# Reworking a Nanobody Interface, One Variant at a Time

The target is the small-conductance mechanosensitive channel from Alphaproteobacteria.

Target sequence: MIIPNGQAWGDVITNYSANPTRRVDFAFSIDYGDDIDKAMEVIRETLMADERVRPEPEIFMAVTAHGESSVDLTARVWVETGDYWAVYFAGLKNVKEAFDKNGISIPYPHRVNIAKKG

Starting nanobody, numbered sequentially along the chain: QVQLQESGGGLEQAGDSLRLSCAASGLSSGIGGMGWFRQAPGKEREFVAYIMSYLGSTYYTNSVKGRFTISRDNAKNTVYLQMNSLKPEDTAVYYCARLLYFYPRSGEGAPDYWGQGTQVTVSS

Predicted complex (target, then binder):
């Protein structure tokens, strides 16, 4: 007798390589003198203004590290997989512009701060 | 902690204008913007308007676009709703809310603090 286990076995094997959504990870650094909560809200507002950002899973934000001259912030949003790169590059640009408009200092990424910090 | 207090409601006639205020205290920084919601008799609470804290972008439900304007005065921690060209279907209790997030295209958000509400009644 043929037992139809092939259908049940095939049904439990999921193709994880074809996910319809994808997480976009952002990392930003700000000066120690900046208002961390303001910076996080500016990032949140800027990223959520992009209509390609999905409501679920919910946006995640946190302070992830203290550097020698900076505070590091992370943000994670979910998008349709095909929108990944568009949202990533738009987010980098739009957050930079929003920081500038709101007086949040971005440490220059190629700056050597050793002499200044002593 | 967070306290929201609406004011400015009242009885108006169709075509009139009214301005609602929402005074906020105890807000935590780094949390989303502010919005207005309303609940008509026998209906569920519905989104009316939202304003971002720092970008200042505003969003409206379709039935109030062009008639209502949300604004904020950050120095006073106060959000306003200017309601022009009032219609009887605008009759509702209006609630101020703080939202953890708001997704403009879908209208989805996460209100986590609510005011007590202020009644707006528009007669024909």

Structures and outcomes alike are computed, not measured: a model predicted each interface and judged how binding should change.

## Y103K

The first variant changed one CDR3 residue of the starting design. Y103 packed on the target's M48, V53, R54 and P55, where a helix end runs into a loop.

The swap ranked better, and K103 joined the running best. Its side chain hydrogen-bonded to the backbone of M48, D50 and V53 and packed on M48 and E51. Lysine's positive charge probably suits this acidic loop.

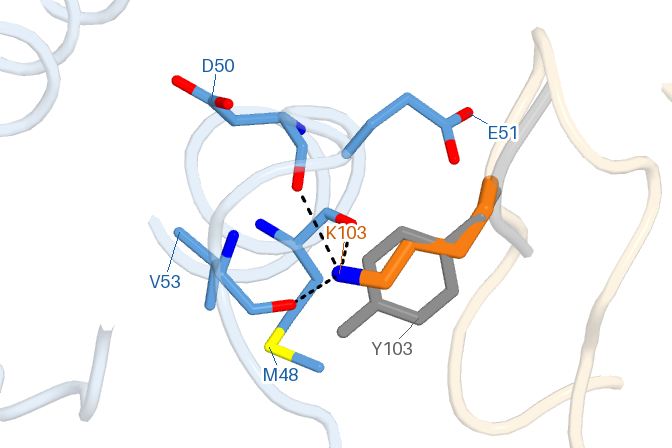
Close-up of Y103K, with the old binder laid onto the new pose: old side chain gray, new one orange, and target residues M48, D50, E51 and V53 blue. Throughout, dashed lines are the polar contacts of just the one model drawn; only those that persist from model to model count as bonds in the text.

## M52S, S53G and S106T

In CDR2, M52 packed on the target's E45 and S53 made a backbone hydrogen bond to it. In CDR3, S106 hydrogen-bonded to E51 through both backbone and side chain.

Together the three swaps ranked higher, and all were carried forward. S52 sat only lightly against E45, G53 kept the backbone bond, and T106 lost its contacts. Elsewhere, S29 and Y54 gained hydrogen bonds to E41, and Y50 gained one to E45. Smaller CDR2 side chains may have left room for these, but the swaps were not separated.

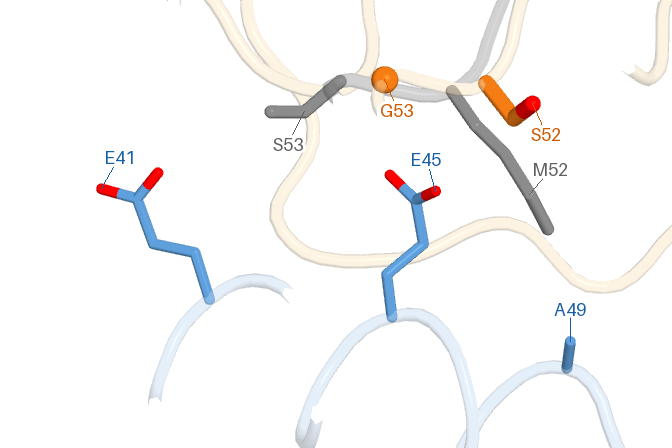
Close-up of M52S and S53G, with target residues E41, E45 and A49.

## P104Y

P104, in CDR3, made only slight contact with the target's E51. This variant put a large aromatic side chain there.

It ranked far lower, so P104 stayed. The model gave no dependable placement for Y104, so contacts cannot explain the drop. Tyrosine's extra bulk is a plausible cause.

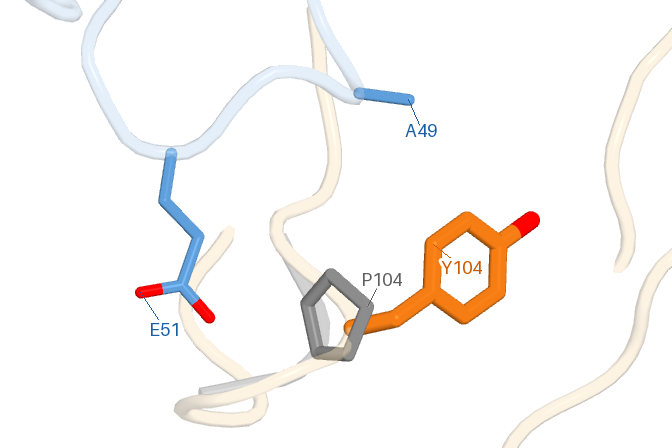
Close-up of P104Y, with target residues A49 and E51.

## G32R, G53R and K103I

G32, in CDR1, had no steady contact. G53 made its backbone hydrogen bond to the target's E45, while K103 bonded to the loop backbone and packed on M48.

The combination ranked worse than the running best and was dropped. R32 did form a salt bridge with E41, and R53 kept the backbone bond. But the pose shifted, I103 packed only on P55, and the hydrogen bonds from S29, Y50 and Y54 disappeared. One likely factor is that isoleucine's side chain cannot hydrogen-bond.

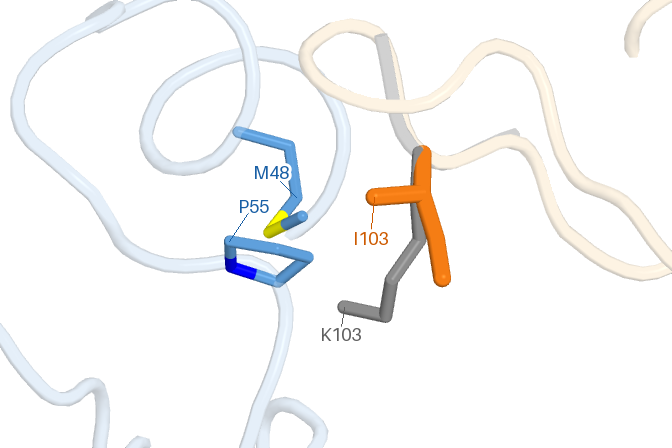
Close-up of K103I, with the old binder laid onto the new pose and target residues M48 and P55.

## Y50R, Y101P and E108N

Y50, in CDR2, hydrogen-bonded to the target's E45. In CDR3, Y101 packed on M48 and E108 lay lightly against P55.

These swaps were predicted to be highly damaging, and none was kept. No replacement could be placed with confidence, so the contacts leave the cause open. Losing two tyrosines, with their broad aromatic rings, may have contributed.

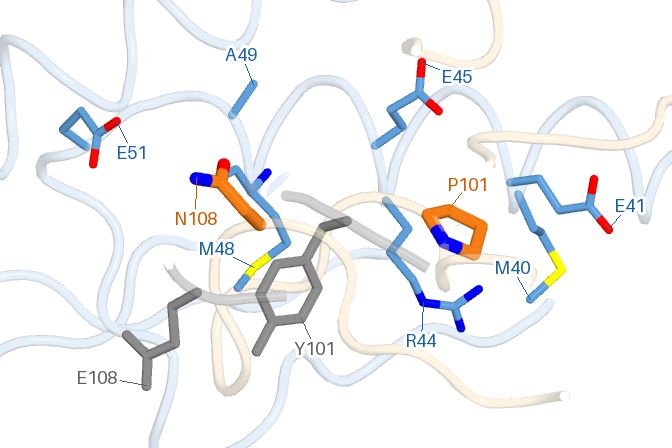
Close-up of Y101P and E108N, with the variant laid onto the earlier design's pose and target residues M40, E41, R44, E45, M48, A49 and E51.

## G30T, S52T and K103R

G30 and S52 made slight contact with the target's E41 and E45 respectively. K103 held the loop backbone at M48, D50 and V53.

The variant ranked far worse, leaving the running best unchanged. R103 still hydrogen-bonded to the backbone, now at M48, E51 and V53, and packed on E51. T30 lost its contact and T52 stayed marginal. The hydrogen bonds from S29, Y50 and Y54 to E41 and E45 were lost, which may account for part of the fall.

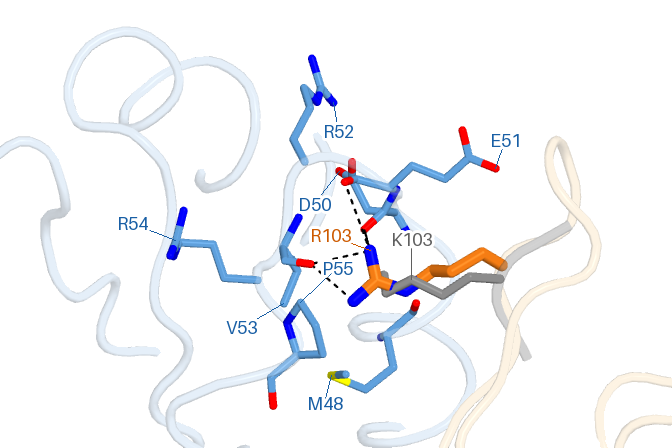
Close-up of K103R, with target residues M48, D50, E51, R52, V53, R54 and P55.

## R98N

R98, at the start of CDR3, formed a salt bridge with the target's E41. This variant made that single change.

It was predicted to be severely damaging, and R98 was retained. N98 had no reliable pose. Asparagine carries no charge, so it could not replace the salt bridge, a likely part of the loss.

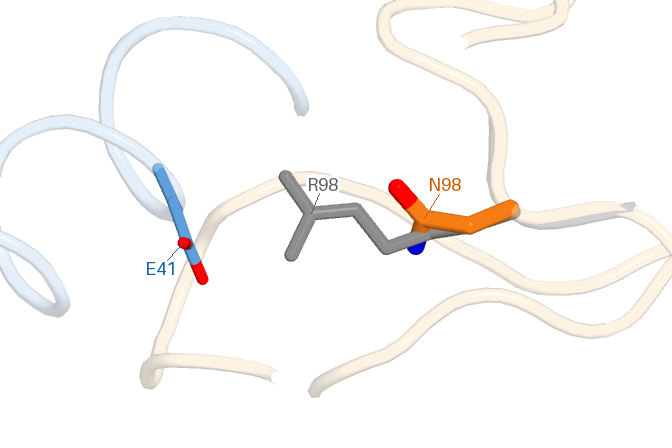
Close-up of R98N, with the variant laid onto the earlier design's pose and target residue E41.

## S28D, Y54H and Y101F

S28, in CDR1, lay lightly against the target's D35 and D37. Y54, in CDR2, packed on K38, E41, V42, E45 and N102, with a hydrogen bond to E41 and backbone bonds to E45 and N102. Y101 packed on M48.

The set ranked far below the running best and was discarded. None of the new residues was placed confidently. D28 would bring negative charge towards two aspartates, a probable handicap, though its share of the loss is unknown.

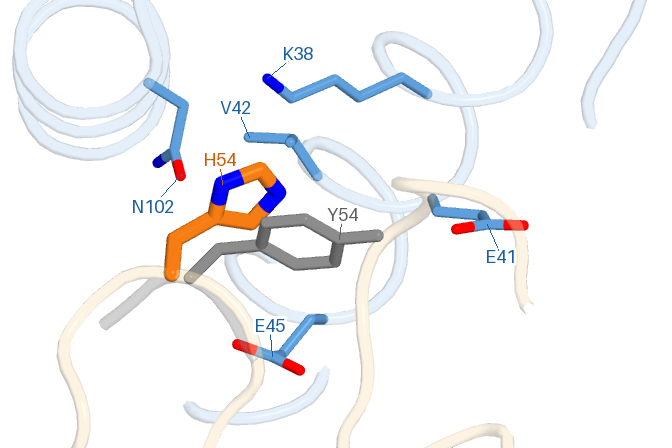
Close-up of Y54H, with the variant laid onto the earlier design's pose and target residues K38, E41, V42, E45 and N102.

## G30S, E108T and A110K

G30 touched the target's E41 lightly and E108 did the same at P55. A110, late in CDR3, had no steady contact.

This trio was predicted to be advantageous, and all three swaps entered the running best. K110 packed on E58 and formed a salt bridge with it, a natural pairing of opposite charges. S30 stayed marginal and T108 made no steady contact. S29's hydrogen bond and R98's salt bridge, both to E41, were lost, so the gain came despite some cost.

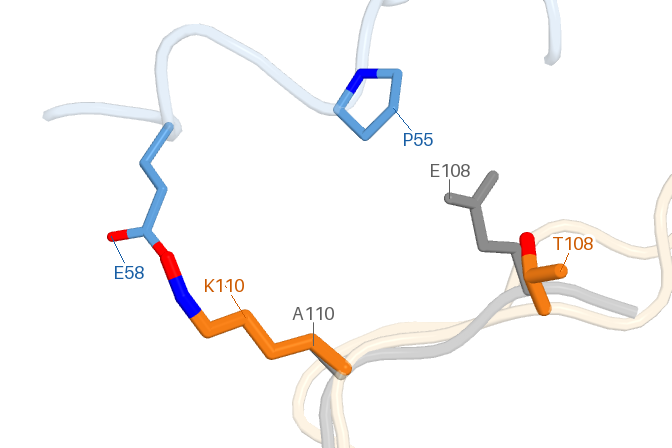
Close-up of E108T and A110K, with target residues P55 and E58.

## S29Q, Y50F and L55A

S29 now brushed the target's D35, and Y50 hydrogen-bonded to E45. L55, in CDR2, packed on E45 and T46 and made backbone hydrogen bonds to E45 and K101.

The variant ranked much lower, and the previous residues stayed. A55 kept the backbone bonds but lost the packing, F50 had no steady contact, and Q29 only grazed D37. Y54 also lost its bond to E41. Phenylalanine lacks tyrosine's hydroxyl and alanine is smaller than leucine, so both may have hurt.

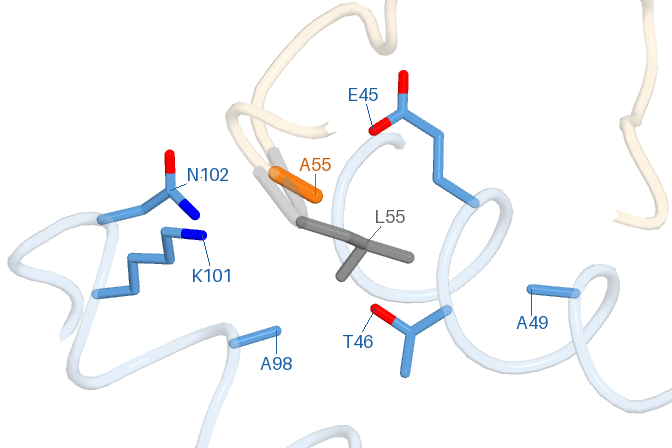
Close-up of L55A, with target residues E45, T46, A49, A98, K101 and N102.

## S30T, Y54L and G56N

S30 and G56 made slight contact with the target's E41 and K101. Y54 still had its broad packing and hydrogen bonds.

Predicted to be strongly damaging, the combination was rejected. L54 packed only on E41 and V42 and lost every hydrogen bond, while T30 and N56 made no steady contact. Y50 and L55 also lost their bonds to E45. Leucine has neither ring nor hydroxyl, which probably explains some of this.

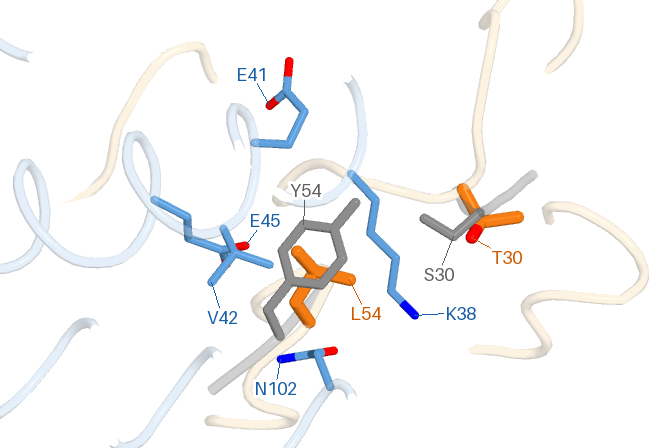
Close-up of S30T and Y54L, with target residues K38, E41, V42, E45 and N102.

## G53S, K103Y and T106S

This variant restored the starting residue at three positions. G53 made a backbone hydrogen bond to the target's E45, K103 held the loop backbone, and T106 had no steady contact.

It ranked far worse, and the running best stood. No confident placement emerged, so the contacts do not identify the cause. Losing lysine's charge beside the acidic loop is one candidate.

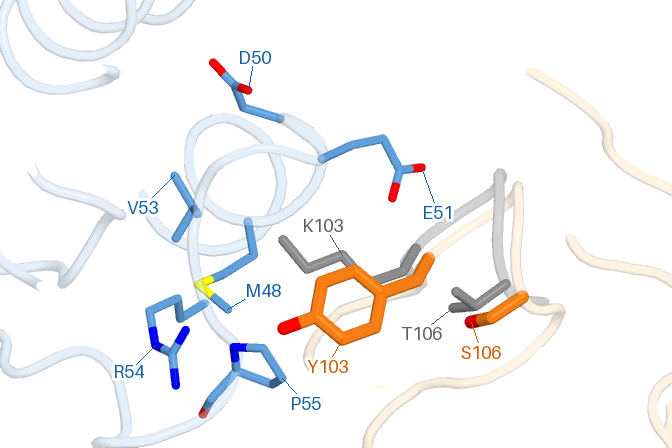
Close-up of K103Y and T106S, with the variant laid onto the earlier design's pose and target residues M48, D50, E51, V53, R54 and P55.

## G33F, Y54I and F102L

G33, in CDR1, lay lightly against the target's E45, and F102, in CDR3, against M48 and A49. Y54 remained the broad CDR2 contact.

The outcome was a steep predicted loss, and nothing was carried forward. The new side chains had no trustworthy pose. Isoleucine cannot supply tyrosine's aromatic ring or hydroxyl, but the other swaps may matter too.

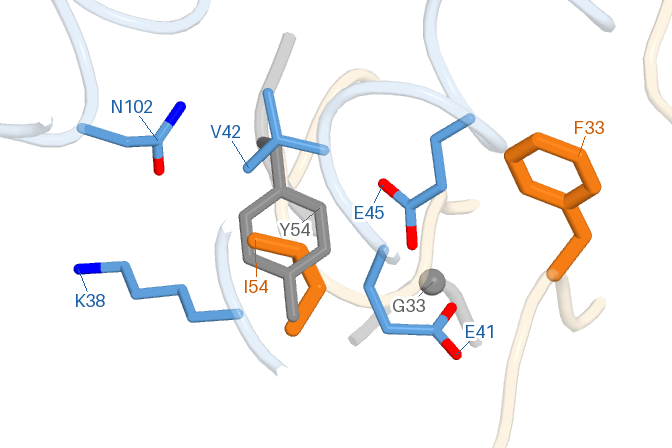
Close-up of G33F and Y54I, with target residues K38, E41, V42, E45 and N102.

## K103N, T108S and K110R

K103 held the loop backbone and packed on the target's M48. T108 had no steady contact, and K110 paired with E58.

The variant ranked far lower and was set aside. R110 kept the salt bridge, and S108 still made no steady contact. N103 hydrogen-bonded only to the backbone of P55. The pose shifted, costing G53 and Y54 their bonds to E45, and Y54 its bond to E41. Asparagine is shorter than lysine and uncharged, a plausible contributor.

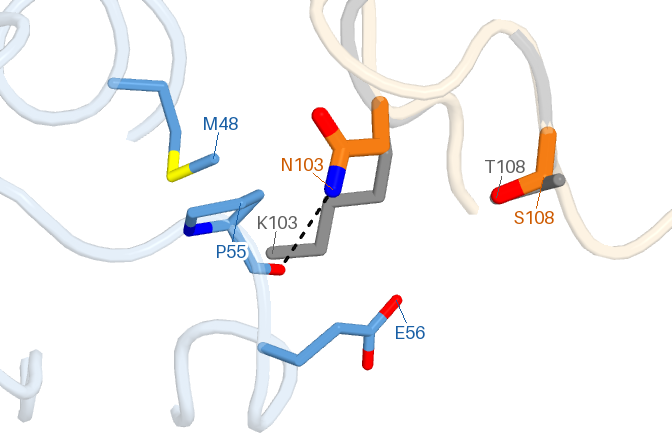
Close-up of K103N and T108S, with the old binder laid onto the new pose and target residues M48, P55 and E56.

## G33V, Y54V and R105Y

G33 touched the target's E45 slightly, and Y54 kept its wide contact. R105, in CDR3, packed on E51 and made a backbone hydrogen bond to it.

These swaps ranked far below the running best and were not adopted. V33 packed on E45, and Y105 kept both E51 contacts. V54 kept its backbone bonds but lost the hydrogen bond to E41 and the packing on K38 and N102. Y50's bond to E45 and K110's salt bridge also vanished. Valine's smaller, nonpolar side chain may explain part of the loss.

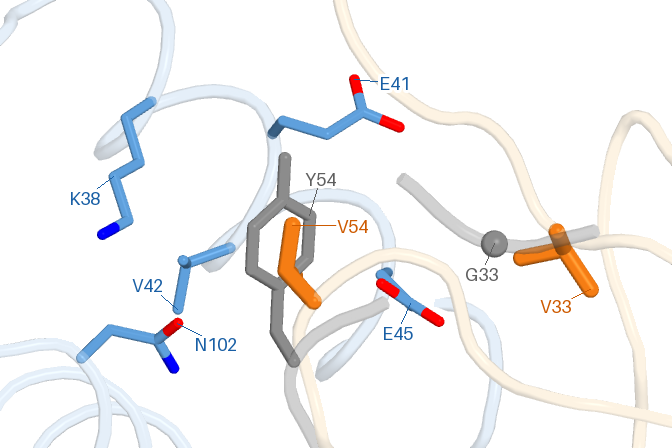
Close-up of G33V and Y54V, with target residues K38, E41, V42, E45 and N102.

## The final design

The overall best was the variant that added G30S, E108T and A110K to Y103K, M52S, S53G and S106T. It ranked far better than the starting design, with moderate confidence in its predicted interface.

Final sequence: QVQLQESGGGLEQAGDSLRLSCAASGLSSSIGGMGWFRQAPGKEREFVAYISGYLGSTYYTNSVKGRFTISRDNAKNTVYLQMNSLKPEDTAVYYCARLLYFKPRTGTGKPDYWGQGTQVTVSS

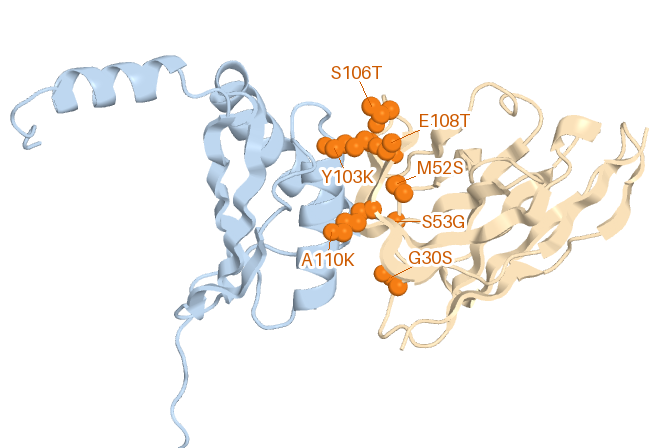
The whole final complex, with the target pale blue, the binder pale orange and the side chains that differ from the start shown as orange spheres.

## What this target wants from a binder

The predictions favor positive charge facing the target's acidic surface. At 103, lysine alone improved on tyrosine; isoleucine, arginine, tyrosine and asparagine all appeared in losing combinations. At 110, lysine can pair with E58, though it arrived with two other swaps. R98 also looks important, since asparagine alone was costly, yet its salt bridge is absent from the final model, so its role is unclear.

In CDR2, the predictions favor tyrosine at 54, where one side chain combines a wide packing surface with a hydrogen bond to E41. Histidine, leucine, isoleucine and valine all came in losing sets. Y50 and L55 appear to support the E45 contact, while small residues at 52 and 53 are compatible with it. All of this evidence comes from combined swaps.

The clearest thing to avoid is tyrosine at 104, which failed alone. More tentatively, the predictions advise against negative charge near D35 and D37, and against trading Y54 for a smaller nonpolar residue. A retained contact is no guarantee: several variants kept or gained good ones and still ranked far lower.